Researcher: A loop phenylalanine stands out in this site on thioredoxin from Methanocaldococcus jannaschii, with several side chains of a 94-residue minibinder gathered around it.

The target sequence is: MVRVMVVIRIFGTGCPKCNQTYENVKKAVEELGIDAEIVKVTDVNEIAEWVFVTPGVAFDDVIVFEGKIPSVEEIKEELKSYLEGK

The starting binder is: PLPSKREEKRYARMAKRIAKSVADQNGINVSDRDVERALEDYAKDHIIDEAMTARAAIALVVALGKLKGVKLTKEMYQAGRKMAMALFERLMAQ

Predicted structure:
């Protein structure tokens, strides 16, 4: 199996904001050319263990976005910062 | 039901106070201006009523952590969430 550089979790029950967040994350990963596993977390009980407000985004175990649709550029900036300090 | 403009401003001030306290507890050293800017951005898409005050505060803390380069782990987030709820309850009881 190929080892990924980061696991990106997107938290939301499938609402439009959560779907847009997923698409923006996919594009950011694609534009950076990084090896990332993107996971949609849609189970209400699991979401509650991670974030208080959706949409939410975590890189590995770090909560990076909550309660907004981050832009592709915002996600790219946060990914670069995260990976540099990883 | 929607809060009045006066009520919404009250809840927004509470959210800022809570966010500042939680950020300070987590070593996220922010100015009042940083907190105000985070609130302005959050409020573009959200109404801050009584039920959402603590949630807004935590969303602000996440934004403030990013601003200051502090990684907010799941464990730190959950501790901050508990603190935010406790502070909200205390402020509402006054």
């Amino acid at each position: 199996m190929v080892r990924v550089m980061v696991v990106i979790r997107i938290f939301g029950t499938g609402c439009p904001k959560c779907n847009q967040t997923y698409e923006n994350v996919k594009k950011a990963v694609e534009e950076l050319g990084i090896d990332a596993e993107i996971v949609k977390v849609t189970d209400v009980n699991e979401i509650a263990e991670w974030v208080f407000v959706t949409p939410g985004v975590a890189f590995d175990d770090v909560i990076v976005f909550e309660g907004k649709i981050p832009s592709v550029e915002e996600i790219k900036e946060e990914l670069k910062s995260y990976l540099e300090g990883k | 039901p929607l809060p009045s403009k006066r009520e919404e401003k009250r809840y927004a001030r509470m959210a800022k106070r809570i966010a500042k306290s939680v950020a300070d507890q987590n070593g996220i050293n922010v100015s009042d201006r940083d907190v105000e800017r985070a609130l302005e951005d959050y409020a573009k898409d959200h109404i801050i009523d009584e039920a959402m005050t603590a949630r807004a505060a935590i969303a602000l803390v996440v934004a403030l952590g990013k601003l200051k380069g502090v990684k907010l782990t799941k464990e730190m987030y959950q501790a901050g969430r508990k603190m935010a709820m406790a502070l909200f309850e205390r402020l509402m009881a006054q």

Modeller: That residue is target F52, met by binder helices 3 and 4. All structures and binding shifts here are computed, and none is confirmed by measurement.

Researcher: What does R55K in the binder do to binding?

Modeller: Nothing, by prediction, so the start remains the incumbent. R55 on helix 3 rests against target F52 and V53. The lysine variant cannot be placed reliably, so its contacts are unknown.

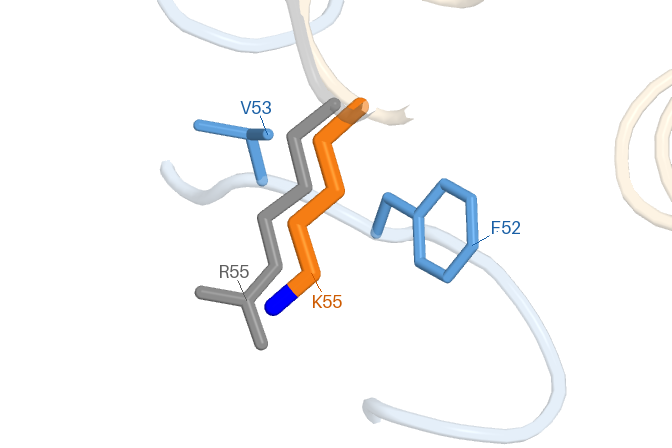
R55K beside target F52 and V53, with the old side chain gray, the new one orange and target residues blue. Throughout, dashed lines are the polar contacts of just the one model drawn; some don't hold up in repeat predictions, and the text doesn't count them.

Researcher: Would K71R make a stronger or weaker binder?

Modeller: Stronger, as modelled, and it is kept. This loop lysine lies against target V62 and Y82 and hydrogen-bonds to the G85 backbone. Arginine packs against all three and bonds to the Y82 backbone. Its broad, flat tip may cover this patch better.

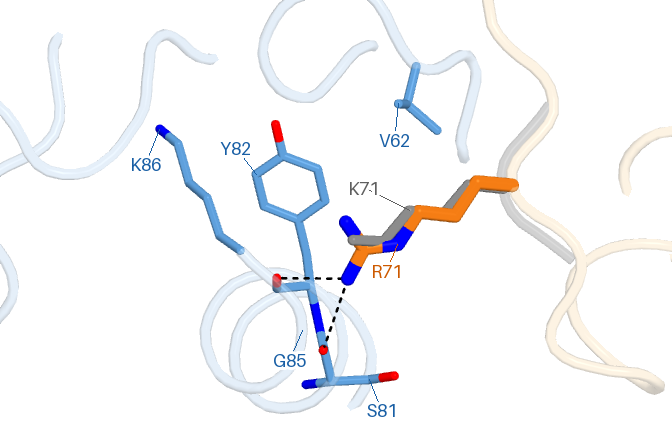
K71R with target V62, Y82 and G85.

Researcher: Might R55V with R81W bind more poorly?

Modeller: No, predicted binding is similar, and neither is kept. Valine only grazes target V53, while tryptophan on helix 4 retains R81's contact with target F52 but drops its hydrogen bond to the A48 backbone. The pair alone cannot separate their effects.

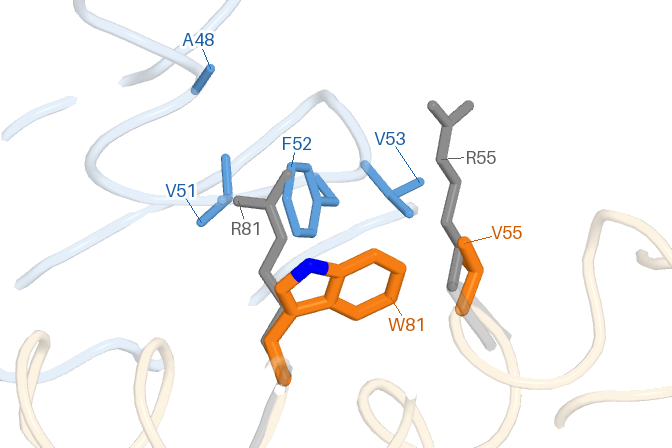
R55V and R81W with target A48, F52 and V53.

Researcher: Does R71I improve or worsen binding?

Modeller: It worsens predicted binding greatly. No dependable pose emerges, but a short, branched side chain probably cannot span target V62, Y82 and G85 as arginine does, and it offers no hydrogen bond.

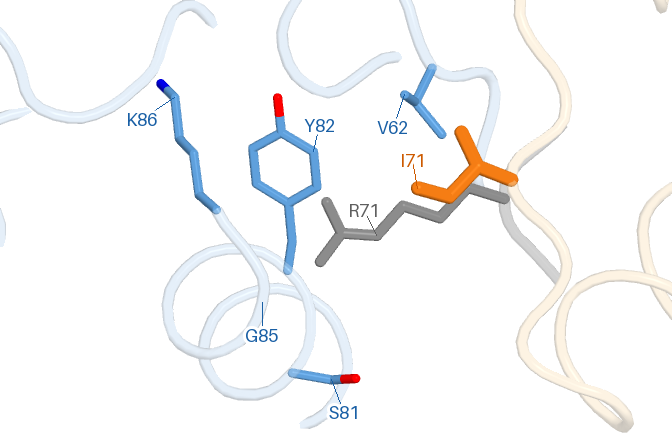
R71I with target V62, Y82 and G85.

Researcher: Does D41Q retain less affinity than the incumbent?

Modeller: Yes, less is predicted. D41 on helix 2 brushes target K68, whereas glutamine finds no lasting contact. Removing a negative charge near that lysine may cost attraction even without close packing.

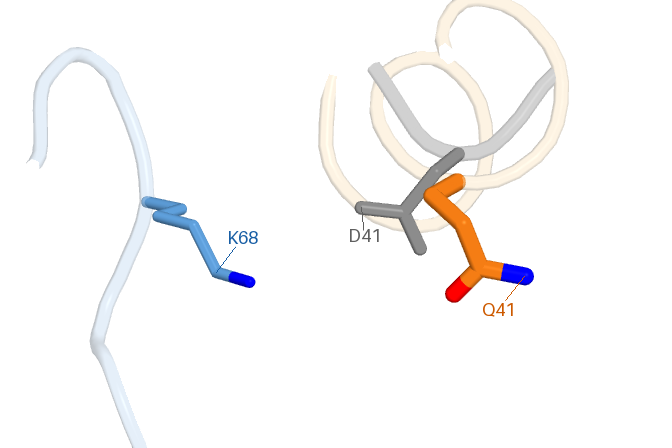
D41Q near target K68.

Researcher: Is the binder improved by V62Y?

Modeller: It appears not; computed binding is far worse. The binder's V62, on helix 3, sits against target strand residues I63, V64 and F65. Tyrosine may be too bulky there, though there is no trustworthy pose to check.

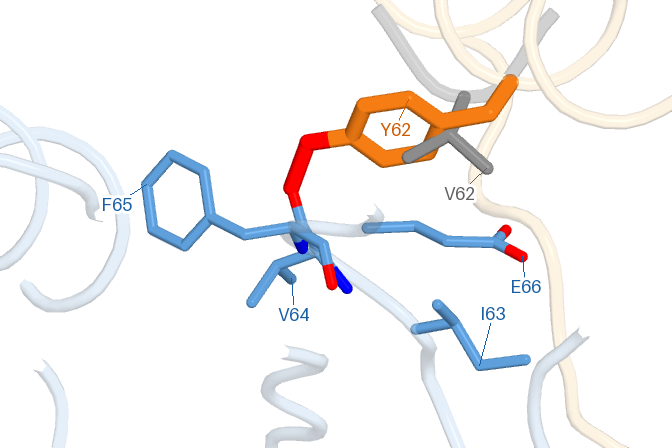
V62Y facing target I63, V64, F65 and E66.

Researcher: How would you sum up the effect of R81K?

Modeller: A predicted decline. Lysine still meets target F52 but loses the hydrogen bond to the A48 backbone. Both side chains are positive, so arginine's reach or flat end probably matters beyond its charge.

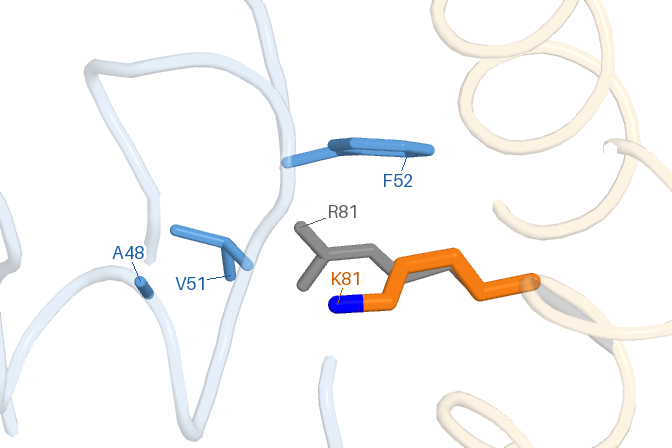
R81K with target A48, V51 and F52.

Researcher: Would you call the A59K variant stronger or weaker?

Modeller: Much weaker, by prediction. A59 on helix 3 just reaches target E66. A lysine near that acid sounds attractive, but the variant has no reliable pose. I infer that there is little room for a long side chain.

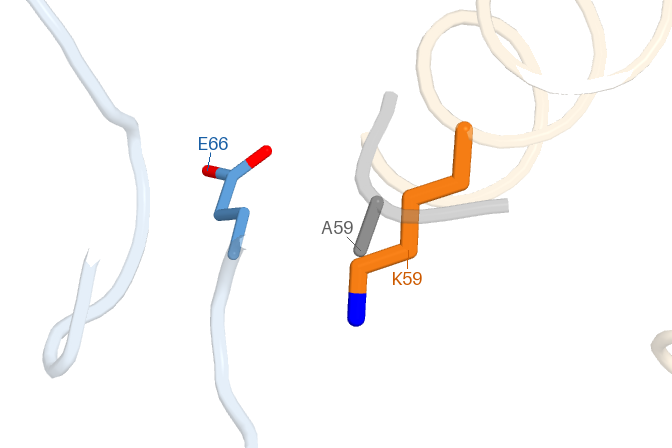
A59K near target E66.

Researcher: Might R55V alone be expected to bind more poorly?

Modeller: Yes, poorer binding is expected. Valine keeps target F52 but gives up V53, and binder H46 loses its hold on target G67. Since the earlier pair is neutral, R81W seems to compensate, perhaps by laying a broad ring against F52.

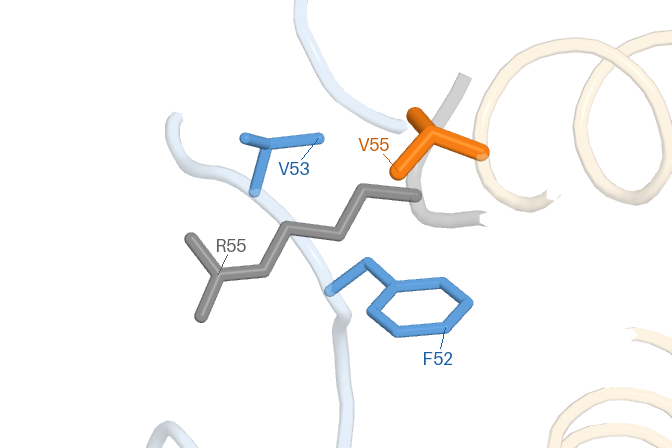
R55V with target F52 and V53.

Researcher: Do H46N and K66R together improve or worsen binding?

Modeller: They improve predicted binding greatly, and both enter the incumbent. Loop residue N46 keeps histidine's hydrogen bond to the target G67 backbone but not its packing. R66 on helix 3 preserves lysine's bond to the target V64 backbone and its packing with V64, F65 and E78, despite approaching the positive K68. Binder D41 gains a salt bridge to that lysine. This trial cannot apportion the credit.

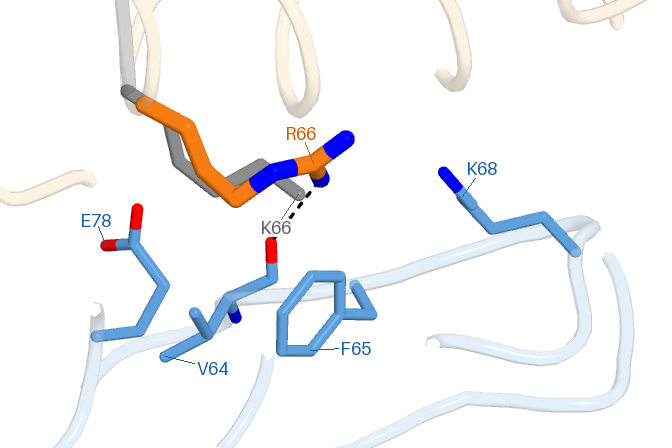
K66R with target V64, F65, K68 and E78.

Researcher: Does R71W leave less affinity than the incumbent has?

Modeller: No, about the same is predicted, so arginine stays. Tryptophan keeps target V62 and Y82, adds V64 and S81, and trades the backbone hydrogen bonds for one to E78. Positive charge seems dispensable if a large, flat side chain can pack and donate a hydrogen bond.

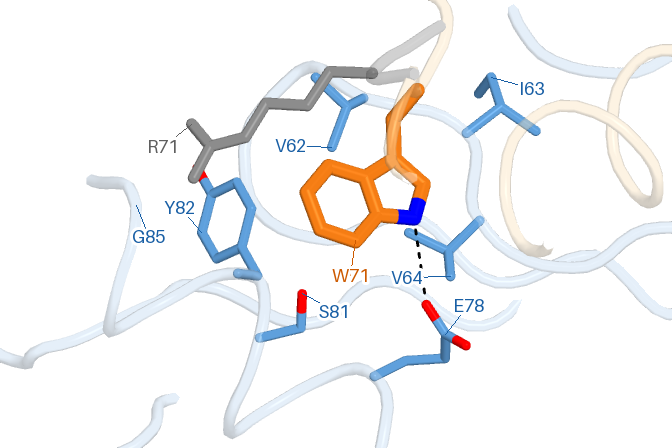
R71W with target V62, V64, E78, S81 and Y82.

Researcher: Is the binder improved by R55W?

Modeller: Apparently not; modelled binding is comparable, and R55 stays. Tryptophan contacts target F52 without V53. Binder M52 joins in against F52 while binder R81 withdraws, so gains and losses may cancel.

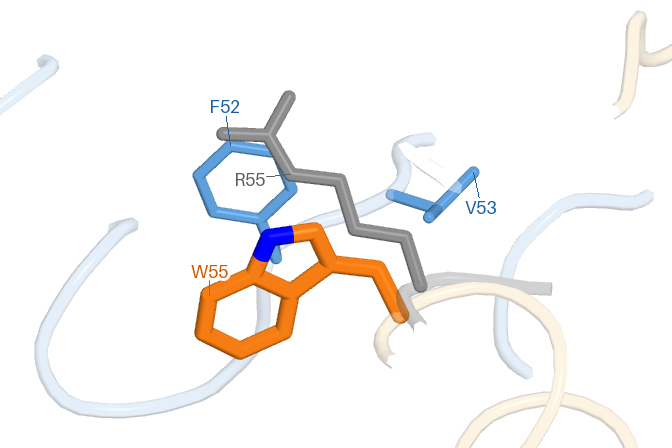
R55W with target F52 and V53.

Researcher: Briefly, what is the consequence of D41W?

Modeller: A computed decline. Tryptophan packs against target K68 and hydrogen-bonds to it through its own backbone, but aspartate's salt bridge is gone, and a new one from binder D45 apparently does not make up for it. As with glutamine, this points to a preference for an acid at 41.

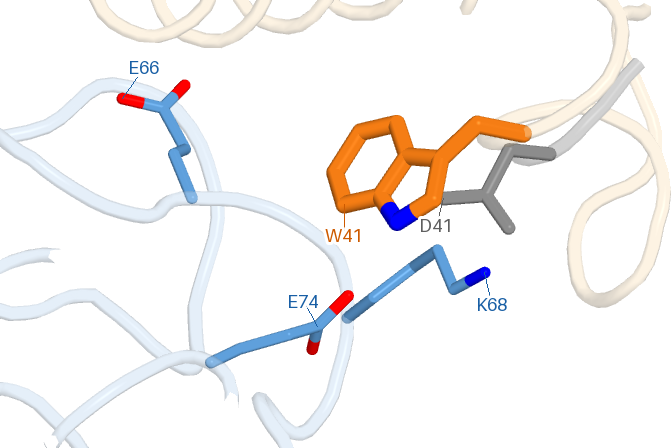
D41W with target E66, K68 and E74.

Researcher: If N46H were made, would the binder be stronger or weaker?

Modeller: Slightly stronger, by prediction, and it is kept. Histidine retains the hydrogen bond to the target G67 backbone and restores packing there. The design now differs from the K71R variant only by K66R, so that change appears responsible for the earlier large gain, although its similar contacts do little to explain it.

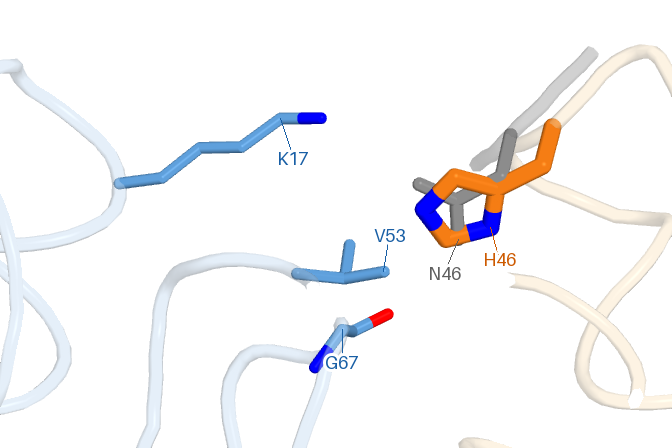
N46H with target K17, V53 and G67.

Researcher: Might I58M bind more poorly?

Modeller: No, it is expected to bind better and becomes the incumbent. Both side chains reach from helix 3 to target F52. Binder A59 now settles against target E66, while binder R55 loses target V53. Flexible, unbranched methionine may let the helix seat more comfortably.

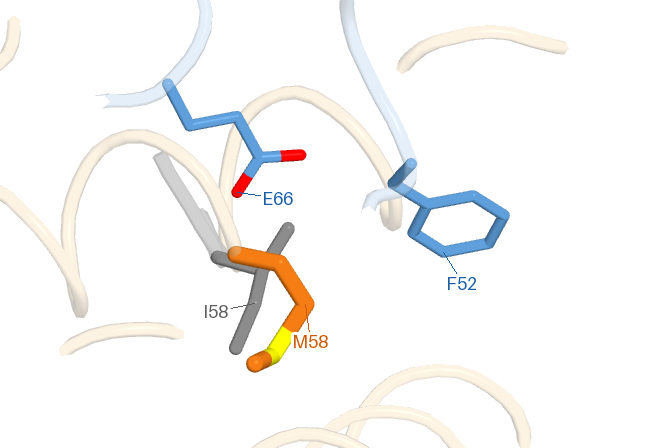
I58M with target F52 and E66.

Researcher: Can you tell me whether K74F improves or worsens binding?

Modeller: It worsens it sharply in the prediction. K74 on helix 4 lies along target E49 and W50. Phenylalanine keeps W50 and the backbone hydrogen bond with target D61 but loses E49, and binder T73 leaves D61. Lysine probably suits this spot by offering a carbon chain to the ring and a positive charge to the acidic surroundings.

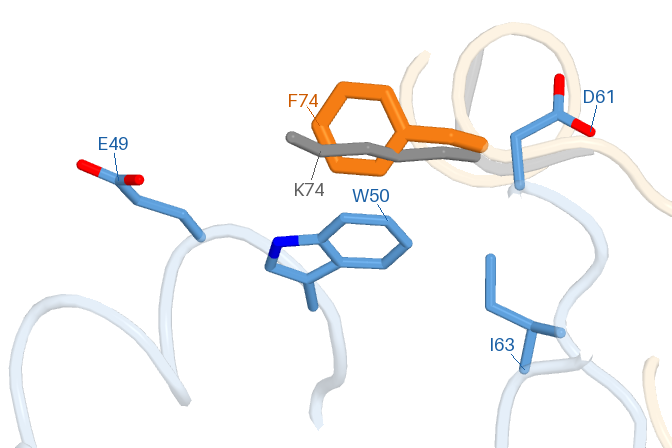
K74F with target E49, W50 and D61.

Researcher: Does Y42F retain less affinity than the incumbent?

Modeller: No, it is predicted to hold more, and it is carried forward. Tyrosine on helix 2 skims target V53, and phenylalanine only skims G67. Binder R55 regains target V53. Removing the hydroxyl may help neighbours settle, but such light contacts leave the gain largely unexplained.

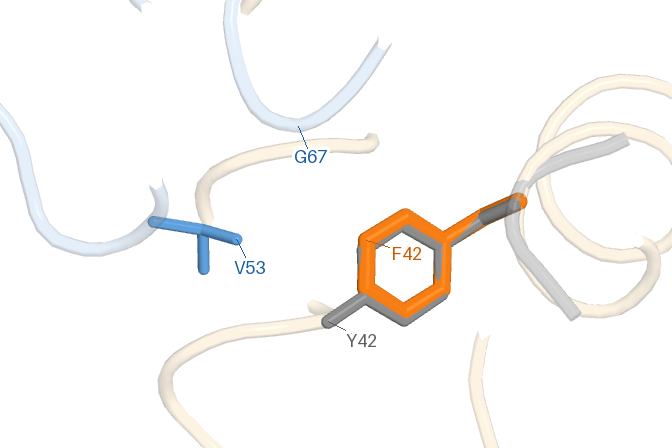
Y42F near target V53 and G67.

Researcher: Is the binder improved by R55W with Y77K?

Modeller: It appears not; predicted binding worsens. Y77 on helix 4 packs with target W50, V51, I63 and E66, and hydrogen-bonds to E66 and the F52 backbone. Lysine forms a salt bridge to E66 and bonds to the W50 backbone, but packs only with I63. W55 keeps target F52 without V53, and binder M58 and M85 both lose F52. Because R55W is neutral in an earlier incumbent, losing the tyrosine is the likelier cause, though Y77K is never tested alone.

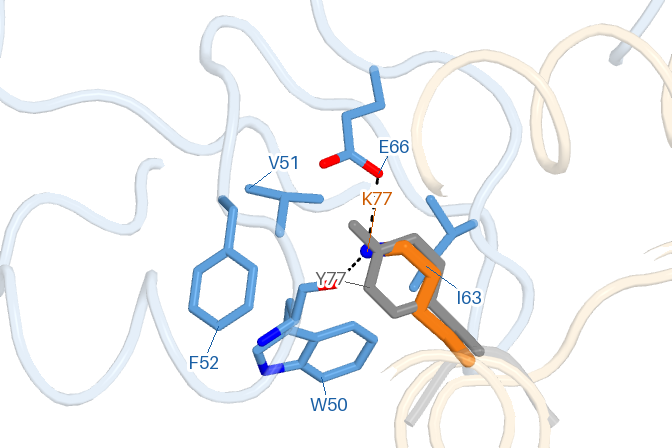
Y77K with target W50, V51, F52, I63 and E66.

Researcher: Which design ranks best overall?

Modeller: The one carrying Y42F, I58M, K66R and K71R, with H46 as at the start. It has a confidently modelled interface and is predicted to bind far better than the starting design.

Its sequence is: PLPSKREEKRYARMAKRIAKSVADQNGINVSDRDVERALEDFAKDHIIDEAMTARAAMALVVALGRLKGVRLTKEMYQAGRKMAMALFERLMAQ

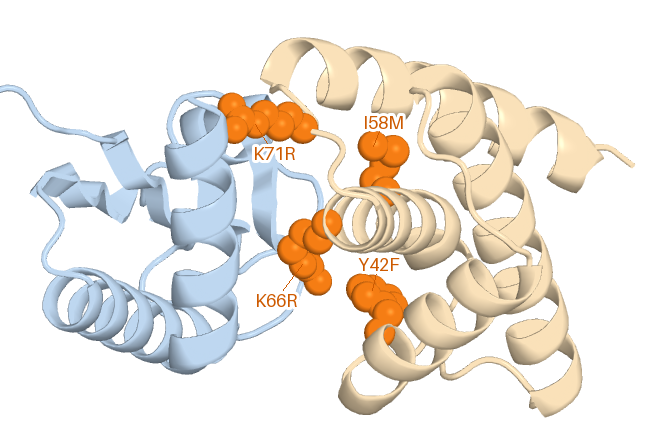
The final complex, with the target pale blue, the binder pale orange and side chains that differ from the start as orange spheres.

Researcher: What does this target want from a binder?

Modeller: Around target F52, the predictions favor long side chains: binder R55, M58, R81 and M85, with the ring of Y77 alongside. Position 55 also tolerates lysine or tryptophan. Against the target strand from I63 to E66, they favor small residues at binder 59 and 62, while binder R66 and the L72 backbone hydrogen-bond to the strand's backbone.

They also favor arginine or tryptophan at binder 71 against target Y82, binder K74 beside target E49 and W50, and binder D41 opposite target K68. Phenylalanine is preferred at binder 42 and, slightly, histidine at 46.

On the binder, they argue against bulk at 59 or 62, short branched residues at 55 or 71, removing the charge at 41 or 74, and lysine at 81 or, less certainly, at 77.